The target is the flagellar protein FlhE from Paenalcaligenes hominis: MGLVCSVYFHSAVAQQAWAFEQVSPAIYQLDQPVTQRYTSADSLQPPTRHQHFTAVMVQVSPSVGADIESFACINDTSTCLPIVGARLYTQAFNQYSAVSPILIVHKIKGWAGATPPVFIKSQLNLWWN

The starting design is a 63-residue minibinder: DEEFESFENEEIKIFLFGVDDRYDLMIVFKKSGYVDSFRLSKEDYEIVKAVVRRLQEEYAAKQ

The two are predicted to dock like this:
Amino acid sequence: MGLVCSVYFHSAVAQQAWAFEQVSPAIYQLDQPVTQRYTSADSLQPPTRHQHFTAVMVQVSPSVGADIESFACINDTSTCLPIVGARLYTQAFNQYSAVSPILIVHKIKGWAGATPPVFIKSQLNLWWN
Amino acid sequence: DEEFESFENEEIKIFLFGVDDRYDLMIVFKKSGYVDSFRLSKEDYEIVKAVVRRLQEEYAAKQ
Repeated sequence: MGLVCSVYFHSAVAQQAWAFEQVSPAIYQLDQPVTQRYTSADSLQPPTRHQHFTAVMVQVSPSVGADIESFACINDTSTCLPIVGARLYTQAFNQYSAVSPILIVHKIKGWAGATPPVFIKSQLNLWWN
Repeated sequence: DEEFESFENEEIKIFLFGVDDRYDLMIVFKKSGYVDSFRLSKEDYEIVKAVVRRLQEEYAAKQ
């Protein structure tokens, strides 16, 4: 006896999320930190203070091939993670309310043949629950 | 191991990640600015990944 089995699509779990893209101001000097602030308050459906991050992704791209050092920080620059290899995906901020601002800090460590100024584009993807 | 795919056309931007056992799909609708995101099973992630790659190929062929 053969039964036609329904193929069930595994249910995807909807999550609240937002994507940001910002370009830094022009950067003219080595080792001068430039900080950009991101807040979920700018999203169309911002989190409440009771919601927490479930993941954060940051991807950084300099306008030219300069050597950069970048960090993702939560609330202020005292709590930071390095962005190694141009992209950081982390759950280390999940203890924080999703209303907490994220700061991306950049420094130019070397021009690598580039002529200043350099601009650094940051793509930030946030998930919260 | 980290897997990351993206696709963008005039109407949407898609981000797809797989890191450890977490698989996420994020879709930005450019006209409205609205964002939908879904946590996927591994099985659904593989299906969506194939779809995203096909979209990348089709868009590239249109150029």

All structures and binding outcomes here are computed predictions, not measurements.

In the starting design, the first parent, Met26 packs against target Trp18, Asn125 and Trp127, and Asp44 against target Phe9 and His10. Should Met26Gln with Asp44Leu leave binding intact, or change it? Predicted binding changes for the worse, so the parent stays. Gln26 hydrogen-bonds to target Asn125 but loses Trp18, while Leu44 shifts to target Ser11 and Ala12. An amide may suit the tryptophans less than methionine does, though neither mutation is tested alone.

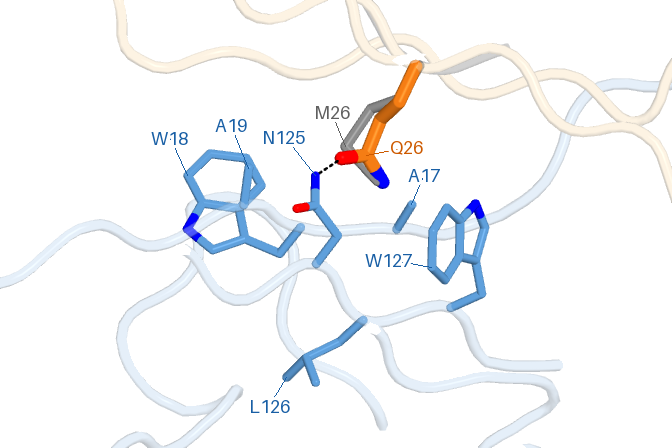
Met26Gln, old side chain gray and new orange, with target Trp18, Asn125 and Trp127 in blue. These views use one predicted model apiece and draw its polar contacts as dashes; the text follows the consensus of the predictions, so the two can differ.

On the binder's fourth strand, Val35 touches target Ala17 and Trp18, and Phe38 touches target Ala12 and Ala14. Is Val35Tyr with Phe38His affinity-enhancing, affinity-reducing or neutral? It is predicted to be strongly affinity-reducing. The mutant cannot be placed reliably, so crowding at position 35 and added polarity at 38 are only possible causes.

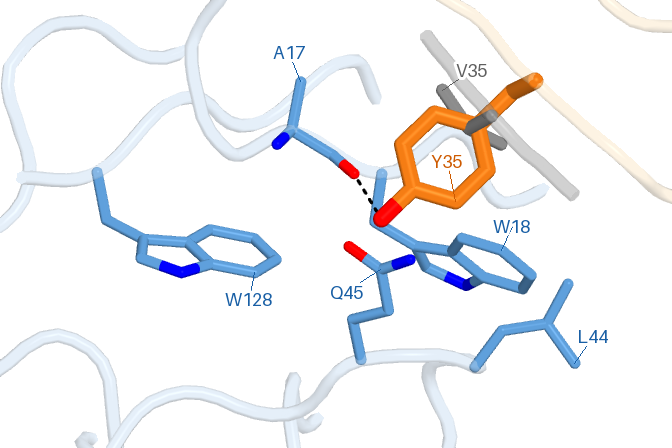
Val35Tyr with target Ala17 and Trp18.

Binder Phe38 rests on target Ala12 and Ala14, while Ile47, in the binder's helix, has no steady partner. Would Phe38Tyr with Ile47Glu be preferred over the parent? Yes, it is predicted to bind better and becomes the parent. Tyr38 adds target Val13, Glu47 grazes target Tyr8 and His10, and binder Lys13 gains a salt bridge to target Glu21. Fuller loop packing may help, but the credit cannot be divided.

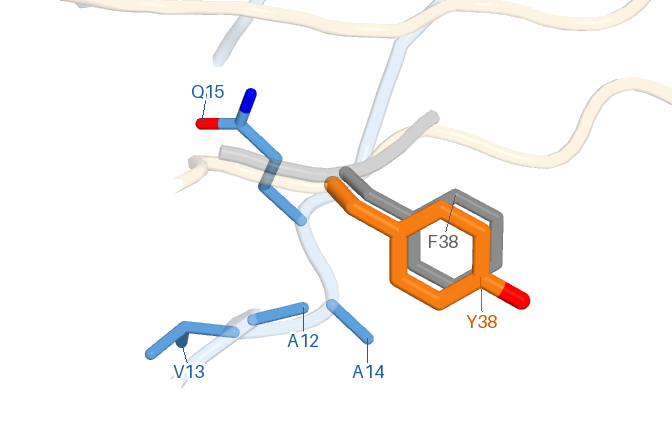
Phe38Tyr with target Ala12, Val13 and Ala14.

Phe17, on the binder's second strand, lies against target Met57 and Tyr89. Should Phe17Ile preserve binding or alter it? Modelled binding improves, and the mutation is carried forward. Ile17 keeps both partners and also touches target Trp127, suggesting that a compact, branched side chain fits this hydrophobic patch better than a ring.

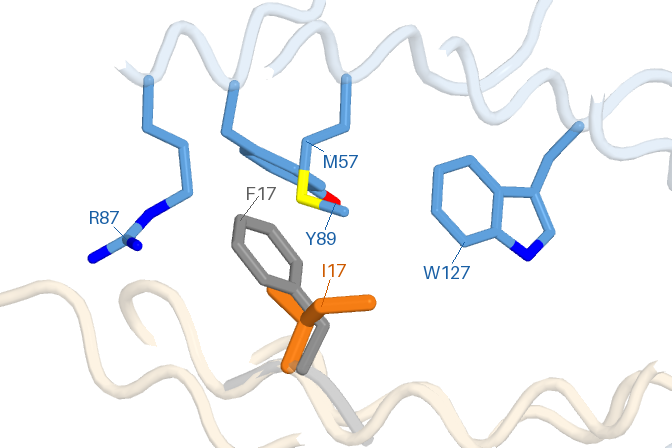
Phe17Ile with target Met57, Tyr89 and Trp127.

Binder Ser6 has no lasting contact, whereas Arg22, on the third strand, hydrogen-bonds to target Gln15, Thr54 and Tyr89. How should Ser6Asn with Arg22Thr be classed? The prediction is affinity-reducing. Asn6 brushes target Gln59, and Thr22 trades arginine's partners for a hydrogen bond to target Gln91. Lost length or positive charge at position 22 may matter, though this pair alone cannot show it.

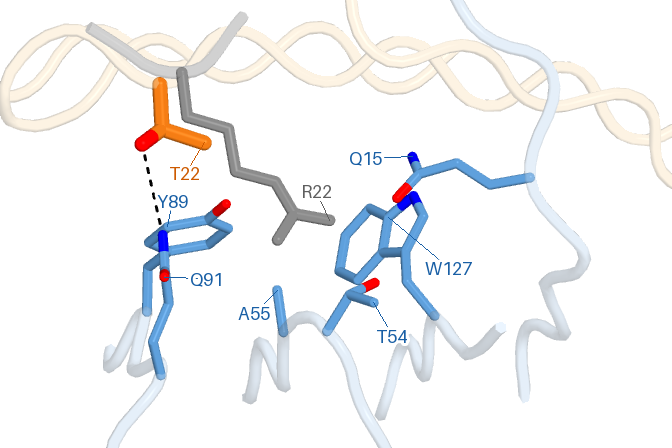
Arg22Thr with target Gln15, Thr54, Tyr89 and Gln91.

Phe15, on the binder's second strand, covers target Gln123 and Asn125. Would Phe15Asp be preferred? No, the parent is expected to bind better. Asp15 hydrogen-bonds to target Asn125, but the ring's packing disappears, as does the salt bridge from binder Lys13. A small charged group probably cannot replace a broad face lying over these amides.

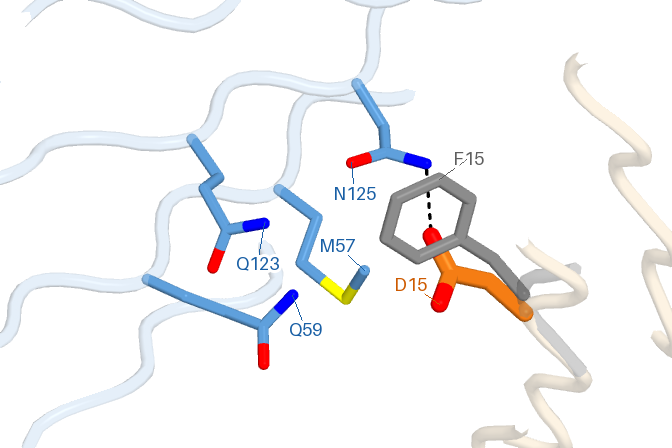
Phe15Asp with target Gln123 and Asn125.

Phe15Val puts a branched hydrophobic group in place of that same ring over target Gln123 and Asn125. Should binding hold or change? Predicted binding becomes far worse. Val15 only skims target Met57 and Asn125, and binder Ile17 loses target Met57. Hydrophobicity without reach seems insufficient here.

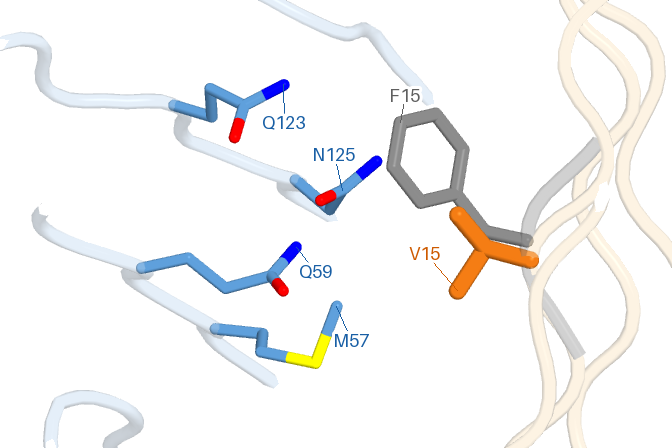
Phe15Val with target Met57, Gln123 and Asn125.

Glu2, on the binder's first strand, lightly touches target Tyr89. Does Glu2Val enhance affinity, reduce it or do neither? It reduces computed affinity. Val2 packs against target Arg87, while binder Tyr38 loses target Val13. Glutamate pairs with that arginine in some related designs, so its charge may be useful.

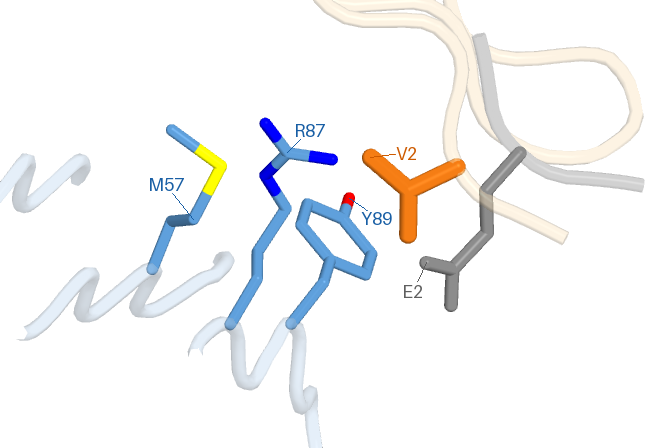
Glu2Val with target Arg87 and Tyr89.

Binder Ile14 makes no steady contact, while binder Asp24 hydrogen-bonds to target Gln15 and touches Trp127. Would Ile14Arg with Asp24Ala be chosen over the parent? No, the parent is predicted to bind far better. No dependable bound structure emerges. Alanine cannot make aspartate's hydrogen bond, and arginine might disturb the binder's fold, so either could be responsible.

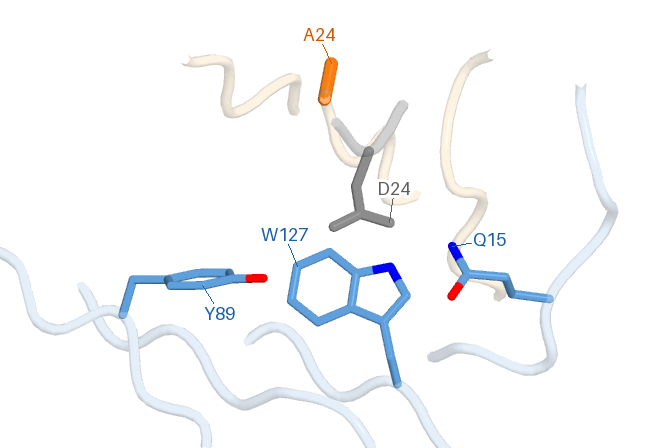
Asp24Ala, laid onto the parent's pose, with target Gln15, Tyr89 and Trp127.

Binder Arg22 bonds to target Gln15, Thr54 and Tyr89, and binder Tyr34 just reaches target Leu44. Should Arg22Lys with Tyr34Arg leave binding as it is? Predicted binding changes for the better, making this the new parent. Lys22 merely grazes target Gln91, and Arg34 target Leu44. However, target Gln15 gains hydrogen bonds with binder Ser37 and, through backbone atoms, with binder Tyr38 and Arg39. Closer pairing along the fourth strand may explain the gain, which cannot be assigned to either mutation.

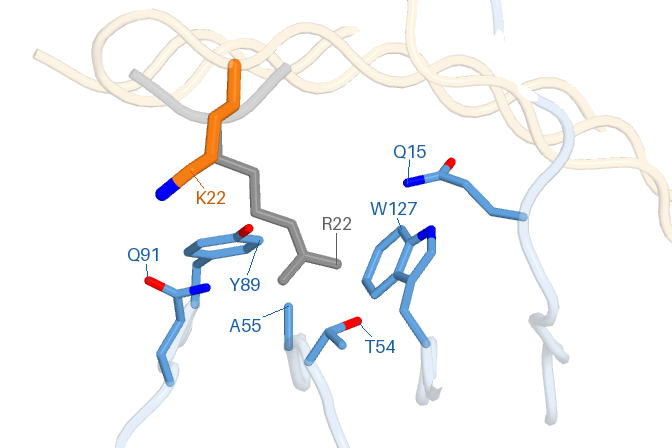
Arg22Lys with target Gln15, Thr54, Tyr89 and Gln91.

Binder Phe15 covers target Gln123 and Asn125, while binder Ser37 pairs backbones with target Gln15 and also hydrogen-bonds to Gln15 and Trp127. In which category does Phe15His with Ser37Arg fall? It is strongly affinity-reducing in the prediction. Its placement is uncertain, but arginine may overfill serine's space, and histidine may add a cost.

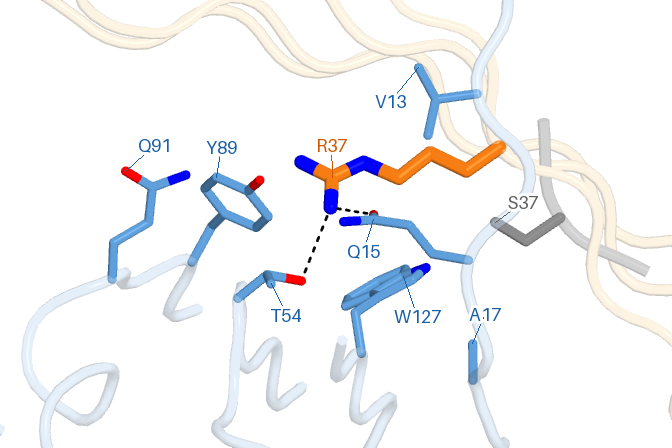
Ser37Arg with target Gln15 and Trp127.

Binder Phe4 sits against target Met57, Arg87 and Tyr89, and binder Tyr38 meets target Ala14 and Gln15. Would Phe4Glu with Tyr38Arg be favored? No, modelled binding is far better for the parent. Glu4 retains only target Arg87, whereas Arg38 keeps tyrosine's contacts and adds target Ala12. This points tentatively to lost hydrophobic packing at position 4.

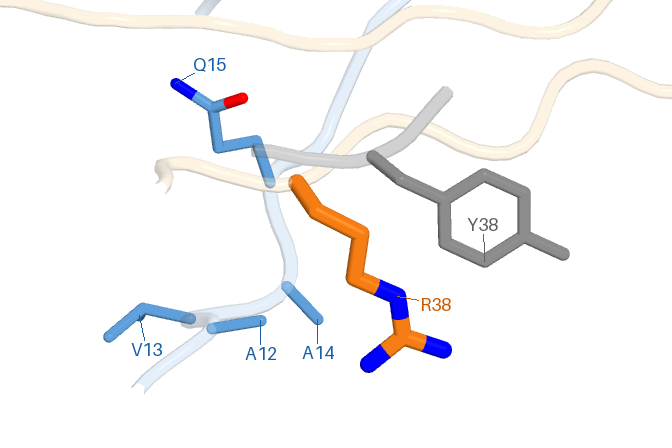
Tyr38Arg with target Ala12, Ala14 and Gln15.

Binder Phe4 and Ile17 share target Met57 and Tyr89, and also touch Arg87 and Trp127 respectively. Should Phe4Met with Ile17Gln maintain binding or shift it? Predicted binding falls sharply. Met4 exchanges target Tyr89 for Gln59, Gln17 keeps only target Tyr89, and binder Met26 loses target Trp18. Together the mutations appear to thin the hydrophobic contact between the sheets.

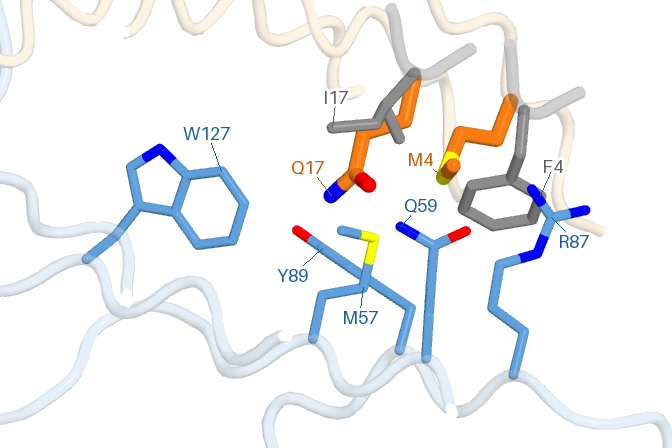
Phe4Met and Ile17Gln with target Met57, Arg87, Tyr89 and Trp127.

Ser6, on the binder's first strand, still lacks a steady partner. Is Ser6Asn alone enhancing, reducing or neutral? It is roughly neutral for computed affinity, and the parent stays. Asn6 again brushes target Gln59. Although the parent has since changed, this suggests that Arg22Thr caused the decline when the two were paired.

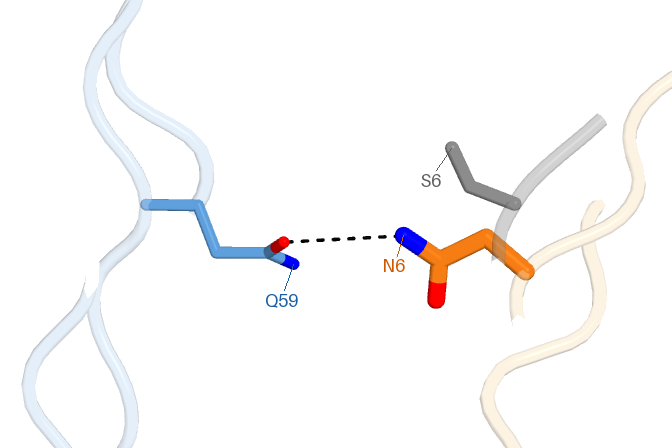
Ser6Asn with target Gln59.

In the current parent, Phe15 still lies over target Gln123 and Asn125. Would Phe15Asp be preferred in this background? No, the parent again has better predicted binding. Asp15 bonds to target Asn125, while binder Lys13 loses its hydrogen bond to target Gln123. The repeat supports a need for the ring's packing.

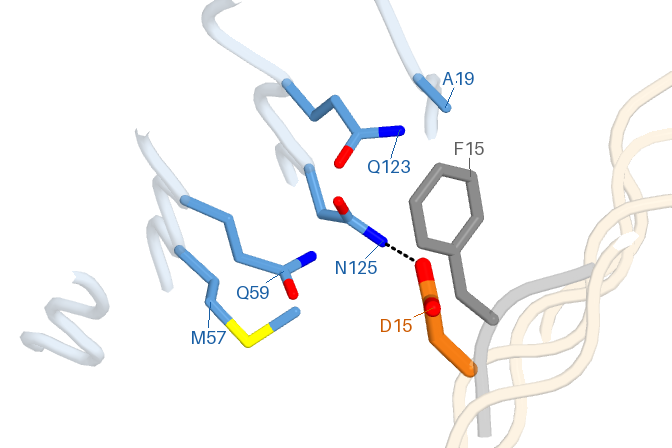
Phe15Asp with target Ala19, Gln123 and Asn125.

Binder Asp24 hydrogen-bonds to target Gln15, and binder Arg34 grazes target Leu44. Should Asp24Glu with Arg34Lys, which preserves both charges, leave binding intact? No, it is predicted to become far worse. Both contacts persist and Glu24 adds target Trp127, but the recently gained bonds from binder Ser37, Tyr38 and Arg39 to target Gln15 vanish. The longer acid may displace that glutamine, though Lys34 could contribute.

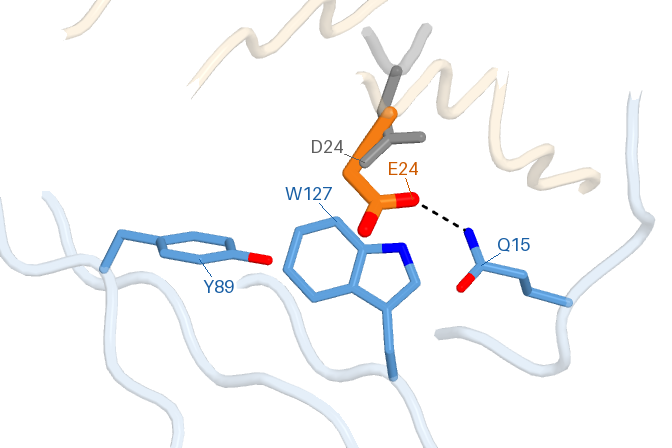
Asp24Glu with target Gln15 and Trp127.

Binder Ser37 links target Gln15 and Trp127 through hydrogen bonds. How should Ser37Trp be categorised? It is computed to be strongly affinity-reducing. No convincing complex is found; the bulky indole probably cannot fit where the two backbones meet.

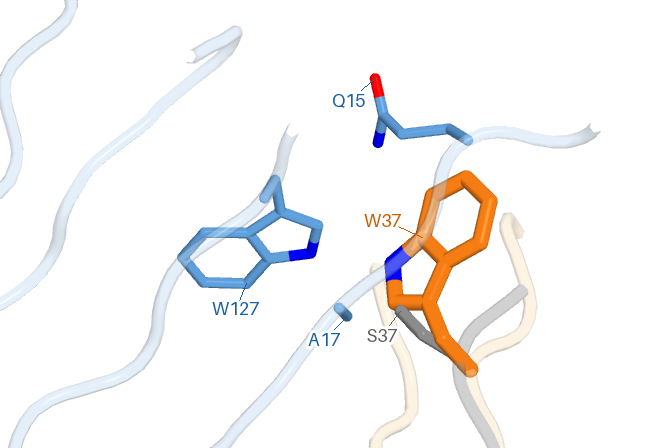
Ser37Trp with target Gln15, Ala17 and Trp127.

Binder Lys13 hydrogen-bonds to target Gln123, and binder Ser37 to target Gln15 and Trp127. Would Lys13Ser with Ser37Met be preferred? No, the parent is expected to bind far better. The mutant has no reliable bound arrangement, like the others that enlarge position 37. Crowding is plausible, although losing the lysine may also matter.

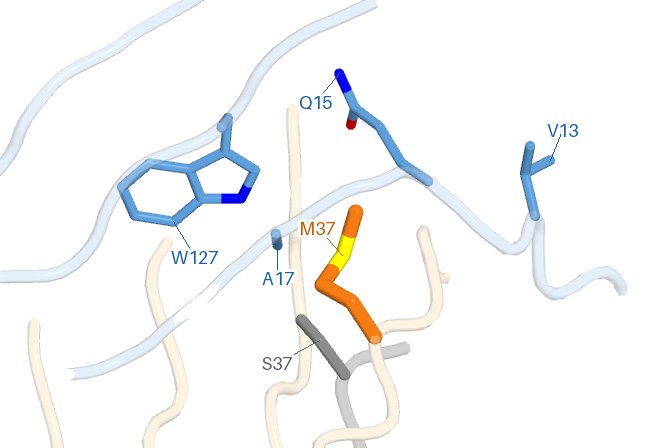
Ser37Met with target Gln15, Ala17 and Trp127.

Binder Val35 leans on target Trp18, while binder Tyr38 touches target Ala14 and makes a backbone hydrogen bond with Gln15. Should Val35Ala with Tyr38Thr preserve binding or change it? Predicted binding becomes much worse. Ala35 still touches the tryptophan, but Thr38 shifts to target Phe9 and the Val13 backbone, and binder Arg39 stops packing against target Gln15. The smaller side chains may together loosen the fourth strand's fit.

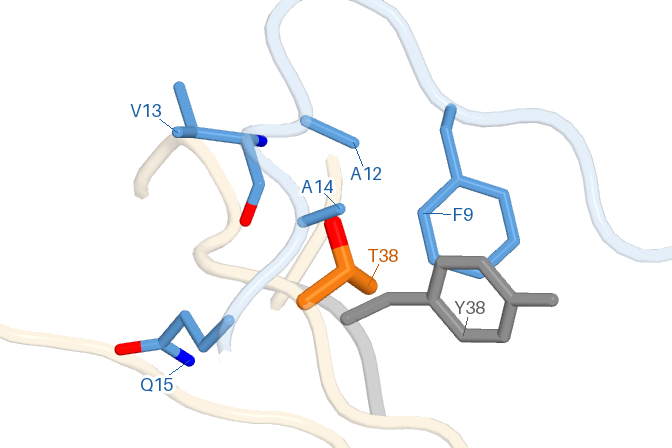
Tyr38Thr with target Phe9, Val13, Ala14 and Gln15.

The best design, predicted to bind far better than the start, carries Phe17Ile, Arg22Lys, Tyr34Arg, Phe38Tyr and Ile47Glu: DEEFESFENEEIKIFLIGVDDKYDLMIVFKKSGRVDSYRLSKEDYEEVKAVVRRLQEEYAAKQ

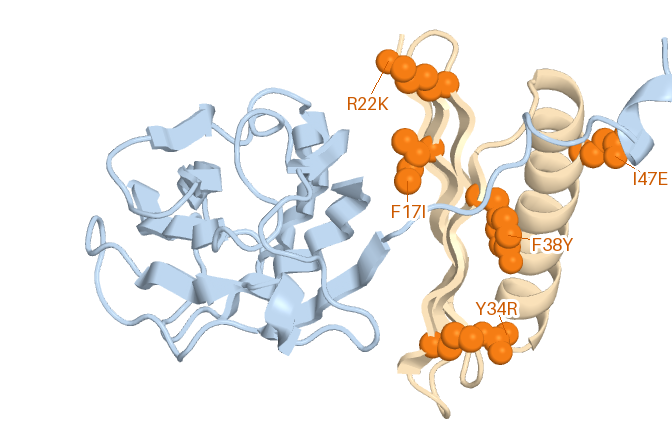
The final complex, with the target pale blue, the binder pale orange and side chains that differ from the start as orange spheres.

The predictions favor a binder that lays hydrophobic side chains across the target's strands: Phe4 and Ile17 over target Met57 and Tyr89, Phe15 over target Gln123 and Asn125, and Met26 and Val35 against target Trp18. Single mutations support isoleucine over phenylalanine at 17, a large ring at 15 and glutamate over valine at 2.

They also favor hydrogen bonds around target Gln15, supplied by a short acid at binder position 24, a small serine at 37 and the backbone through 39, with tyrosine at 38 against the target's loop. Lys22, Arg34 and Glu47 accompany improvements but, like Tyr38, enter only in paired mutations. The predictions argue against bulk at 37 and small side chains at 15 and, less certainly, against polar replacements at 4, 17 or 26 and any change of length at 24.